The target was a DUF309 domain-containing protein from Bacillales: MQERYPEQYLQFLKKFNQREFYDCHDLLEDIWMEQKTNKFLQGLLQMAVGLYHLECGNIKGARWMFTNAHKYLRAYSPQYWDLSVDEVLSYLEKCLQALPSSEKIPYDEVEKLDFPYQTFQLITEGNTDEGQ

The starting antibody Fv, numbered sequentially along each chain (H: heavy, L: light, target residues unprefixed), was: VH: QVQLVQSGAEVKKPGSSVKVSCKASGGTLSIDSIHWVRQAPGQGLEWMGGIDIVLNVTDYNQRFKGRVTITADESTSTAYMELSSLRSEDTAVYYCARESEDPDLEGALDYWGQGTLVTVSS VL: DIVMTQTPLSLSVTPGQPASISCRSSQSVMDFFGQTYLHWYLQKPGQSPQLLIYFVSNRYSGVPDRFSGSGSGTDFTLKISRVEAEDVGVYYCMQSYFFSYTFGQGTKLEIK

Predicted complex (target, then binder):
Amino acid sequence: MQERYPEQYLQFLKKFNQREFYDCHDLLEDIWMEQKTNKFLQGLLQMAVGLYHLECGNIKGARWMFTNAHKYLRAYSPQYWDLSVDEVLSYLEKCLQALPSSEKIPYDEVEKLDFPYQTFQLITEGNTDEGQ
Amino acid sequence: QVQLVQSGAEVKKPGSSVKVSCKASGGTLSIDSIHWVRQAPGQGLEWMGGIDIVLNVTDYNQRFKGRVTITADESTSTAYMELSSLRSEDTAVYYCARESEDPDLEGALDYWGQGTLVTVSS
Amino acid sequence: DIVMTQTPLSLSVTPGQPASISCRSSQSVMDFFGQTYLHWYLQKPGQSPQLLIYFVSNRYSGVPDRFSGSGSGTDFTLKISRVEAEDVGVYYCMQSYFFSYTFGQGTKLEIK
């Protein structure tokens, strides 16, 4: 099973799982050059950009990005490129429910949020066989 | 083809509330997002707010300062807009409009209801 | 809120002649991915608005080739290469950036 998806996808997931959401932005240009019409990647990047907006205290931006990410990713349910898309959609719903009602909050208030952060791992054939 | 059918015209007194409905019909079509836009006589279009029906997420034009409540019933494919504390300046035609679930039309309002005239007079 | 400013507010055109309508946003309406959330609508007399152009330059289904949109940054233009009688109405630009939508004031197109 050689590469079904670009290395930048794996790099994106690594940066996302490390909560380096601005660096997920930098990966956009490489992914965009190779996969310009790929709405799955756009949805994942919007999720990361939404979390970046949240960390900057921009709640309106976060809500908009999470909503758009969910719209794009619905088409790829239940699974795409070895990722559980249903798990990502569920996470986006949790994010939207956890957002404050205001449009902006100060940085020091962001750190006081008990915001749900989550990592994502690819489903591999080894993982499915281990369930025996 | 999708049609958005709105409830009929209403005459209201100042200080009361109005609730306008918007039902998707013309097939078994799910509607992801509905927006409400009003047009006072001889005036332009003014966005009031919208709802993502799947997520039950709403956003409102700040100009209305909490007088607008937008809800939806996914099981009936119907959205509702309630405007409270009516003033004579709220006399307008109220439209609902669909935002397509097609990512290539995101944010564009591709289907519009016929409009509902709300007249506020004493 | 992002303010959308249209010019002219009224336009009178001889049939078969071109028409051009300008729309300016008070700030960028382009997202992180380069998508520009600028759309055009026509409201014919006595009718609901109808979508003409989405994302600056894409014609909606059934919209004639004589309609075209262009622009970049904060400046956008709708052009009608040859105005026909059925093009009479009010044209609105709209932005849908940040889940908060605003319309321009409208441009009324009339036939001379």

All structures and outcomes here are a model's predictions, untested by experiment.

## Candidate 1: CDR-H3 and CDR-L1

The H:E101→P, L:F32→I variant was compared with the starting template, and its predicted binding was worse. H:E101 had no stable partner, while L:F32 lay against the target's H25, L28 and V49. The variant could not be placed reliably, so neither mutation could be singled out.

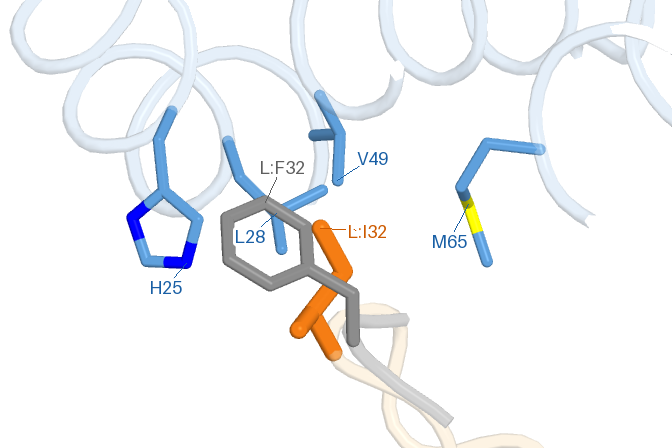
L:F32→I beside H25, L28 and V49, with the old side chain gray, the new one orange and target residues blue. Only one of the repeated predictions is pictured each time, with dashes for its possible hydrogen bonds; only those that persist from model to model count as bonds in the text.

## Candidate 2: Larger side chains

The sequence containing H:S33→I, H:P103→F and L:F99→W was predicted to bind more loosely. In the template, H:S33 grazed K71, H:P103 rested on K39 and Y72, and L:F99 met W64. The added bulk may have crowded these sites, though no dependable structure emerged to show it.

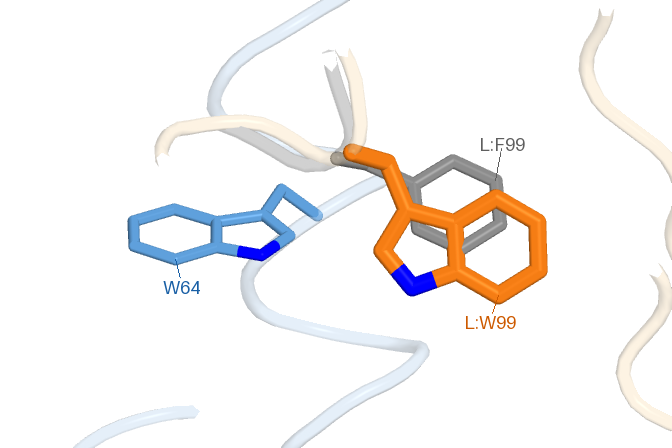
L:F99→W beside target W64.

## Candidate 3: Moving a phenylalanine

For L:D31→F with L:F98→Q, the computed result was a large loss of binding. Both original residues touched W64, and L:F98 also lay against K60 and G61. Disturbed packing around that tryptophan was a plausible cause, but the variant's binding mode was uncertain.

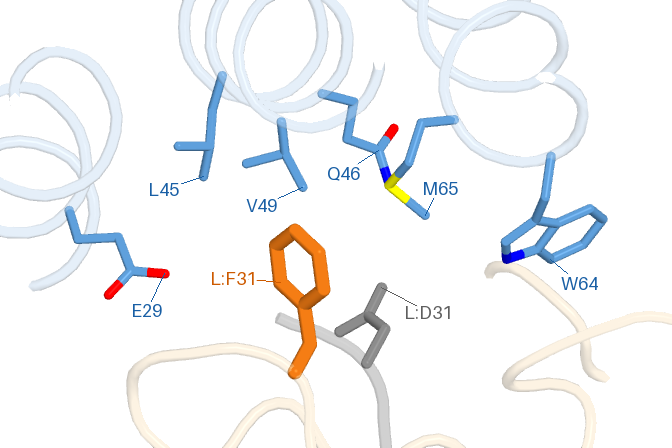
L:D31→F near target E29, V49 and W64.

## Candidate 4: Heavy-chain tyrosines

For H:I31→Y and H:V54→Y, the model expected binding to rise sharply. In CDR-H1, H:Y31 reached R74, where the isoleucine had made no lasting contact. In CDR-H2, H:Y54 settled against H70, whereas the valine had touched R74. Broad aromatic rings suit the flat groups of arginine and histidine, which may explain the gain.

Elsewhere, H:V57 met L96 and H:D59 formed salt bridges with K60 and R63, while H:D32 lost its bridge to R74 and L:D31 left W64. This candidate became the template.

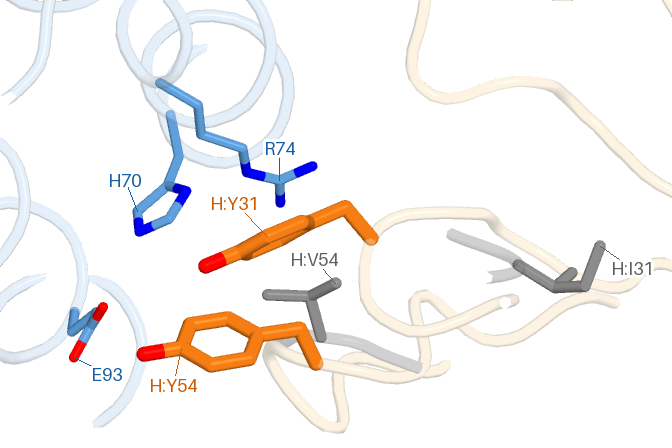
H:V54→Y and H:I31→Y with target H70, R74 and E93.

## Candidate 5: Both CDR3 loops

Set against the new template, H:D104→I with L:F98→Y was predicted to bind far worse. H:D104 had formed a salt bridge with K39, which isoleucine cannot do. Tyrosine added a hydroxyl to a ring already close to K60, G61 and W64. Either could have hurt, and the model offered no trustworthy arrangement to inspect.

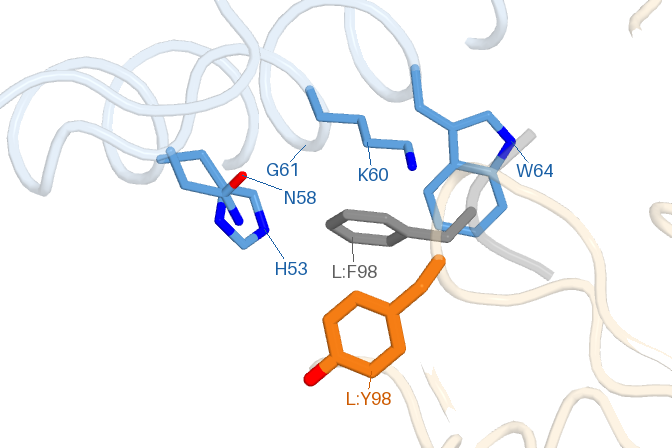
L:F98→Y near target K60, G61 and W64.

## Candidate 6: Isoleucine, threonine and glycine

The sequence containing H:L29→I, H:E106→T and L:F98→G bound far more loosely in the model. H:E106 had hydrogen-bonded to N68 and Y72, and L:F98 had covered K60, G61 and W64. H:L29 had no consistent target contact, though it might have supported its own loop. Without a reliable structure, the cause stayed open.

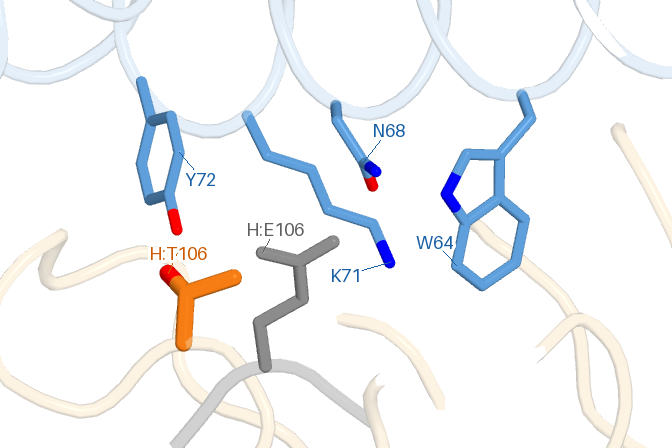
H:E106→T near target N68, K71 and Y72.

## Candidate 7: CDR-H2 and CDR-L1

For H:D52→E, L:F32→I and L:G34→R, the computed result was a gain in binding. The longer H:E52 kept the salt bridge to R74 and also touched T67. L:I32 preserved the hydrophobic contact with V49, L:R34 brushed M33 where glycine had lacked a partner, and H:D59 lost its bridge to R63.

The credit could not be divided, but an aromatic ring was apparently unnecessary at L:32. All three mutations entered the template.

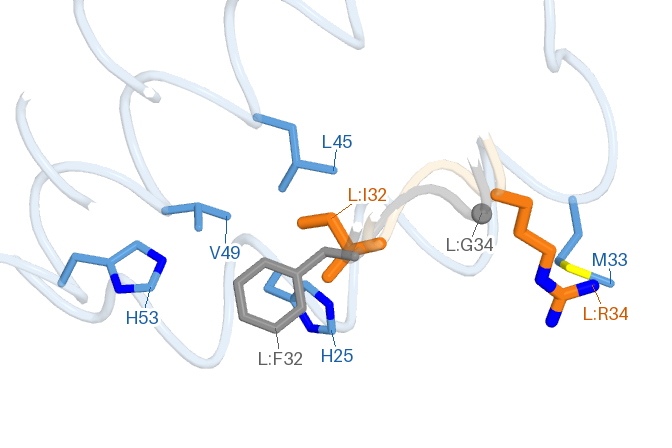
L:F32→I and L:G34→R near target H25, M33 and V49.

## Candidate 8: Smaller CDR3 side chains

For H:E106→T and L:F98→G, the model expected binding to rise. H:T106 hydrogen-bonded to K71, replacing the glutamate's bonds to N68 and Y72. L:G98 only skimmed K60 and W64, giving up the ring's packing, and H:D59 regained R63. Both mutations were kept.

The same pair had been part of candidate 6. The different outcome could reflect the absence of H:L29→I, the changed template, or both.

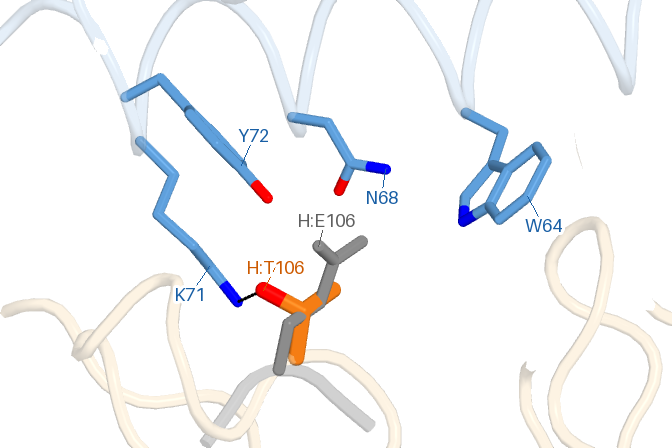
H:E106→T among target W64, N68, K71 and Y72.

## Candidate 9: Isoleucine and glycine

The H:T58→I, L:R34→G variant was weighed against the template, and its predicted binding was far worse. By now L:R34 formed a salt bridge with E29, while H:T58 only grazed R63. Neither replacement held a contact.

Although L:F99 picked up K60, H:D59 lost its bridge to that lysine and H:Q62 its hydrogen bond to E103. The lost polar links probably outweighed any relief from H:D59 no longer sitting near the similarly charged E103.

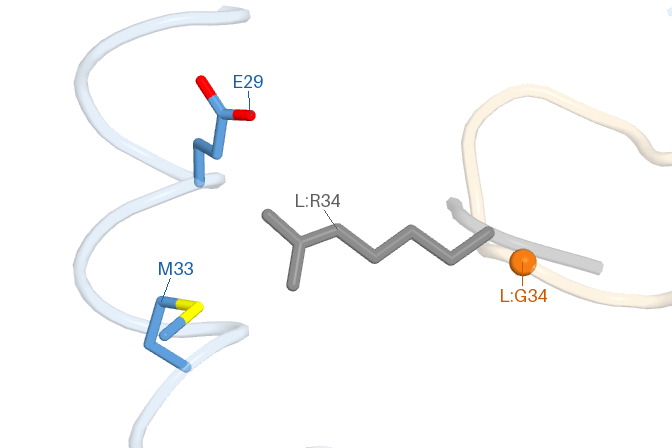
L:R34→G beside target E29 and M33.

## Candidate 10: Aromatics in CDR-H3

The sequence containing H:E99→W and H:P103→Y was predicted to bind much more loosely. H:E99 had paired with the positive charge of K71, and H:P103 had nestled against K39, K71 and Y72. The variant's placement was uncertain, but losing the acid or crowding this patch with large rings could explain the drop.

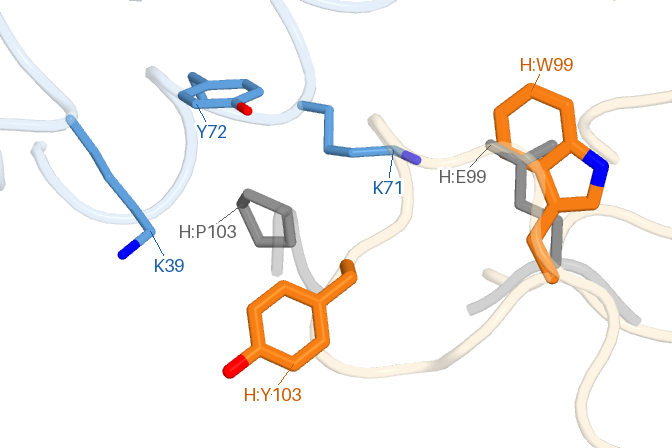
H:P103→Y and H:E99→W, overlaid on the template's pose, with target K39, K71 and Y72.

## Candidate 11: A tyrosine in each chain

For H:S100→Y with L:F99→Y, the modelled result was a large loss of binding. H:Y100 gave up the serine's backbone hydrogen bond to K71. L:F99 had lain across R63, W64 and T67, but L:Y99 sat against K60 and G61, with a hydrogen bond to N58 and a backbone one to K60.

L:Y37 also left W64, and H:P103 left K71. The new bonds apparently did not repay the weaker hold on those target residues.

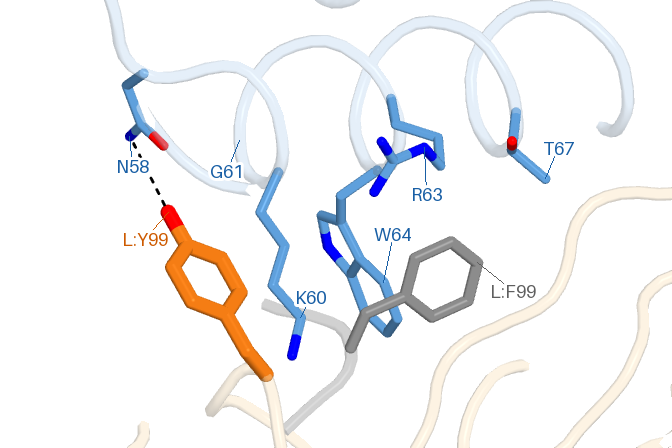
L:F99→Y among target N58, K60, R63 and W64.

## Candidate 12: Revisiting H:31 and H:54

For H:Y31→I and H:Y54→V, the model expected binding to fall. H:I31 lost touch with R74, and H:V54 met R74 instead of H70. H:D32 recovered its salt bridge to R74, while H:P103 slipped off K71. Reversing candidate 4 thus supported the tyrosines as a pair, without showing which mattered more.

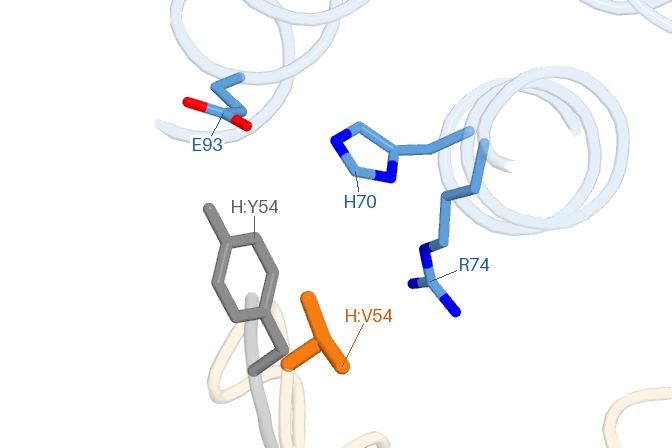
H:Y54→V with target H70, R74 and E93.

## Candidate 13: The end of CDR-L3

The L:S100→T, L:Y101→L variant was judged about equivalent to the template in predicted binding. Threonine turned the serine's glancing contact with K60 into a hydrogen bond, while neither residue at L:101 engaged the target steadily. A new hydrogen bond may gain little when it replaces one to water. The template stayed unchanged.

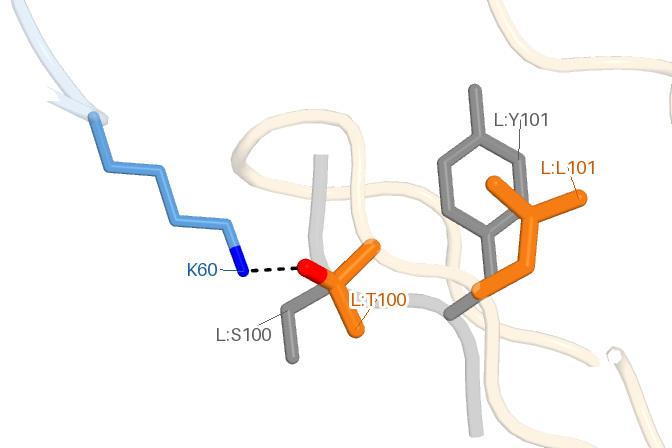
L:S100→T and L:Y101→L near target K60.

## Candidate 14: Phenylalanines in CDR-L3

The sequence containing L:Y97→F and L:G98→F was predicted to bind about as tightly as the template. L:F97 kept the tyrosine's contact with W64, suggesting that the hydroxyl was dispensable. The restored L:F98 lay against H53, G61 and W64, yet the extra packing brought no evident net benefit. Neither mutation was kept.

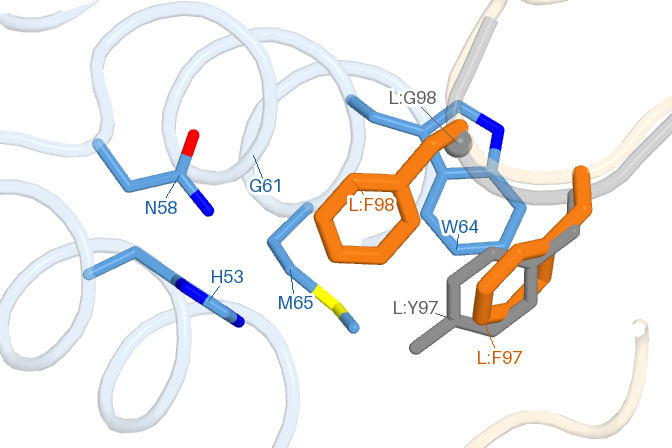
L:G98→F and L:Y97→F near target H53, G61 and W64.

## Candidate 15: Methionine and tryptophan

For H:D59→M with L:F33→W, the computed result was a steep loss of binding. H:D59 had bridged to K60 and R63, despite the nearby acid E103. L:F33 had fitted among L28, W32, Q42, L45 and Q46. Methionine removed the charge and tryptophan may have overfilled the pocket, but no reliable structure supported either explanation.

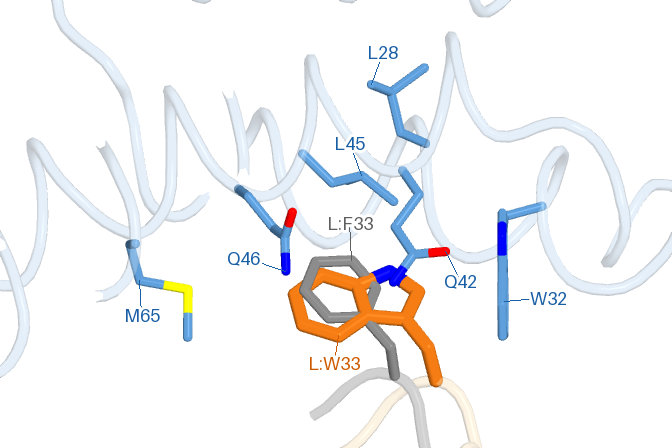
L:F33→W among target L28, W32, Q42, L45 and Q46.

## What the target wants

The best design was candidate 8, with a confidently modelled interface and far better predicted binding than the start. It carried H:I31→Y, H:D52→E, H:V54→Y, H:E106→T, L:F32→I, L:G34→R and L:F98→G.

Its sequence was: VH: QVQLVQSGAEVKKPGSSVKVSCKASGGTLSYDSIHWVRQAPGQGLEWMGGIEIYLNVTDYNQRFKGRVTITADESTSTAYMELSSLRSEDTAVYYCARESEDPDLTGALDYWGQGTLVTVSS VL: DIVMTQTPLSLSVTPGQPASISCRSSQSVMDIFRQTYLHWYLQKPGQSPQLLIYFVSNRYSGVPDRFSGSGSGTDFTLKISRVEAEDVGVYYCMQSYGFSYTFGQGTKLEIK

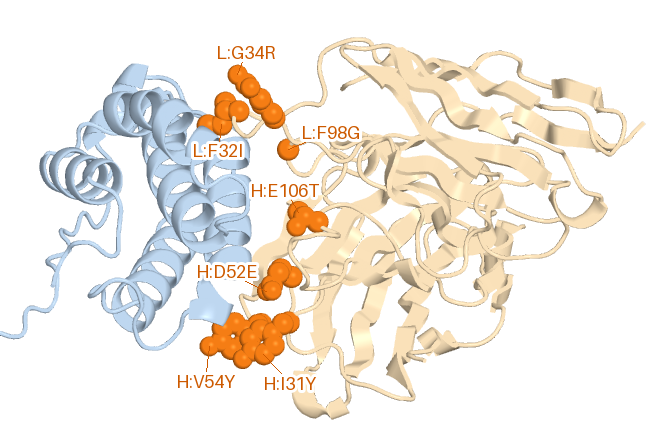
The final complex, with the target pale blue, the binder pale orange and side chains that differ from the start as orange spheres.

Mutations always came in groups, so preferences at single positions remain inferences. For packing, the predictions favored tyrosines at H:31 and H:54 against R74 and H70, with hydrophobic H:L55 and H:V57 on L96. In the light chain, they favored L:I32 and L:F33 in the largely hydrophobic patch around L28, and aromatic L:Y37, L:Y97 and L:F99 around W64.

They also favored complementary charges: acids at H:59 for K60 and R63, at H:99 for K71 and at H:104 for K39, plus arginine at L:34 for E29. Compact H:S100, H:P103 and H:T106 suited the area around K71, while L:98 accepted glycine or phenylalanine in the right setting.

The predictions argued against removing those charges, putting large rings into CDR-H3 near K71, or enlarging L:F33 or L:F99. Extra contacts alone were no guarantee of better predicted binding.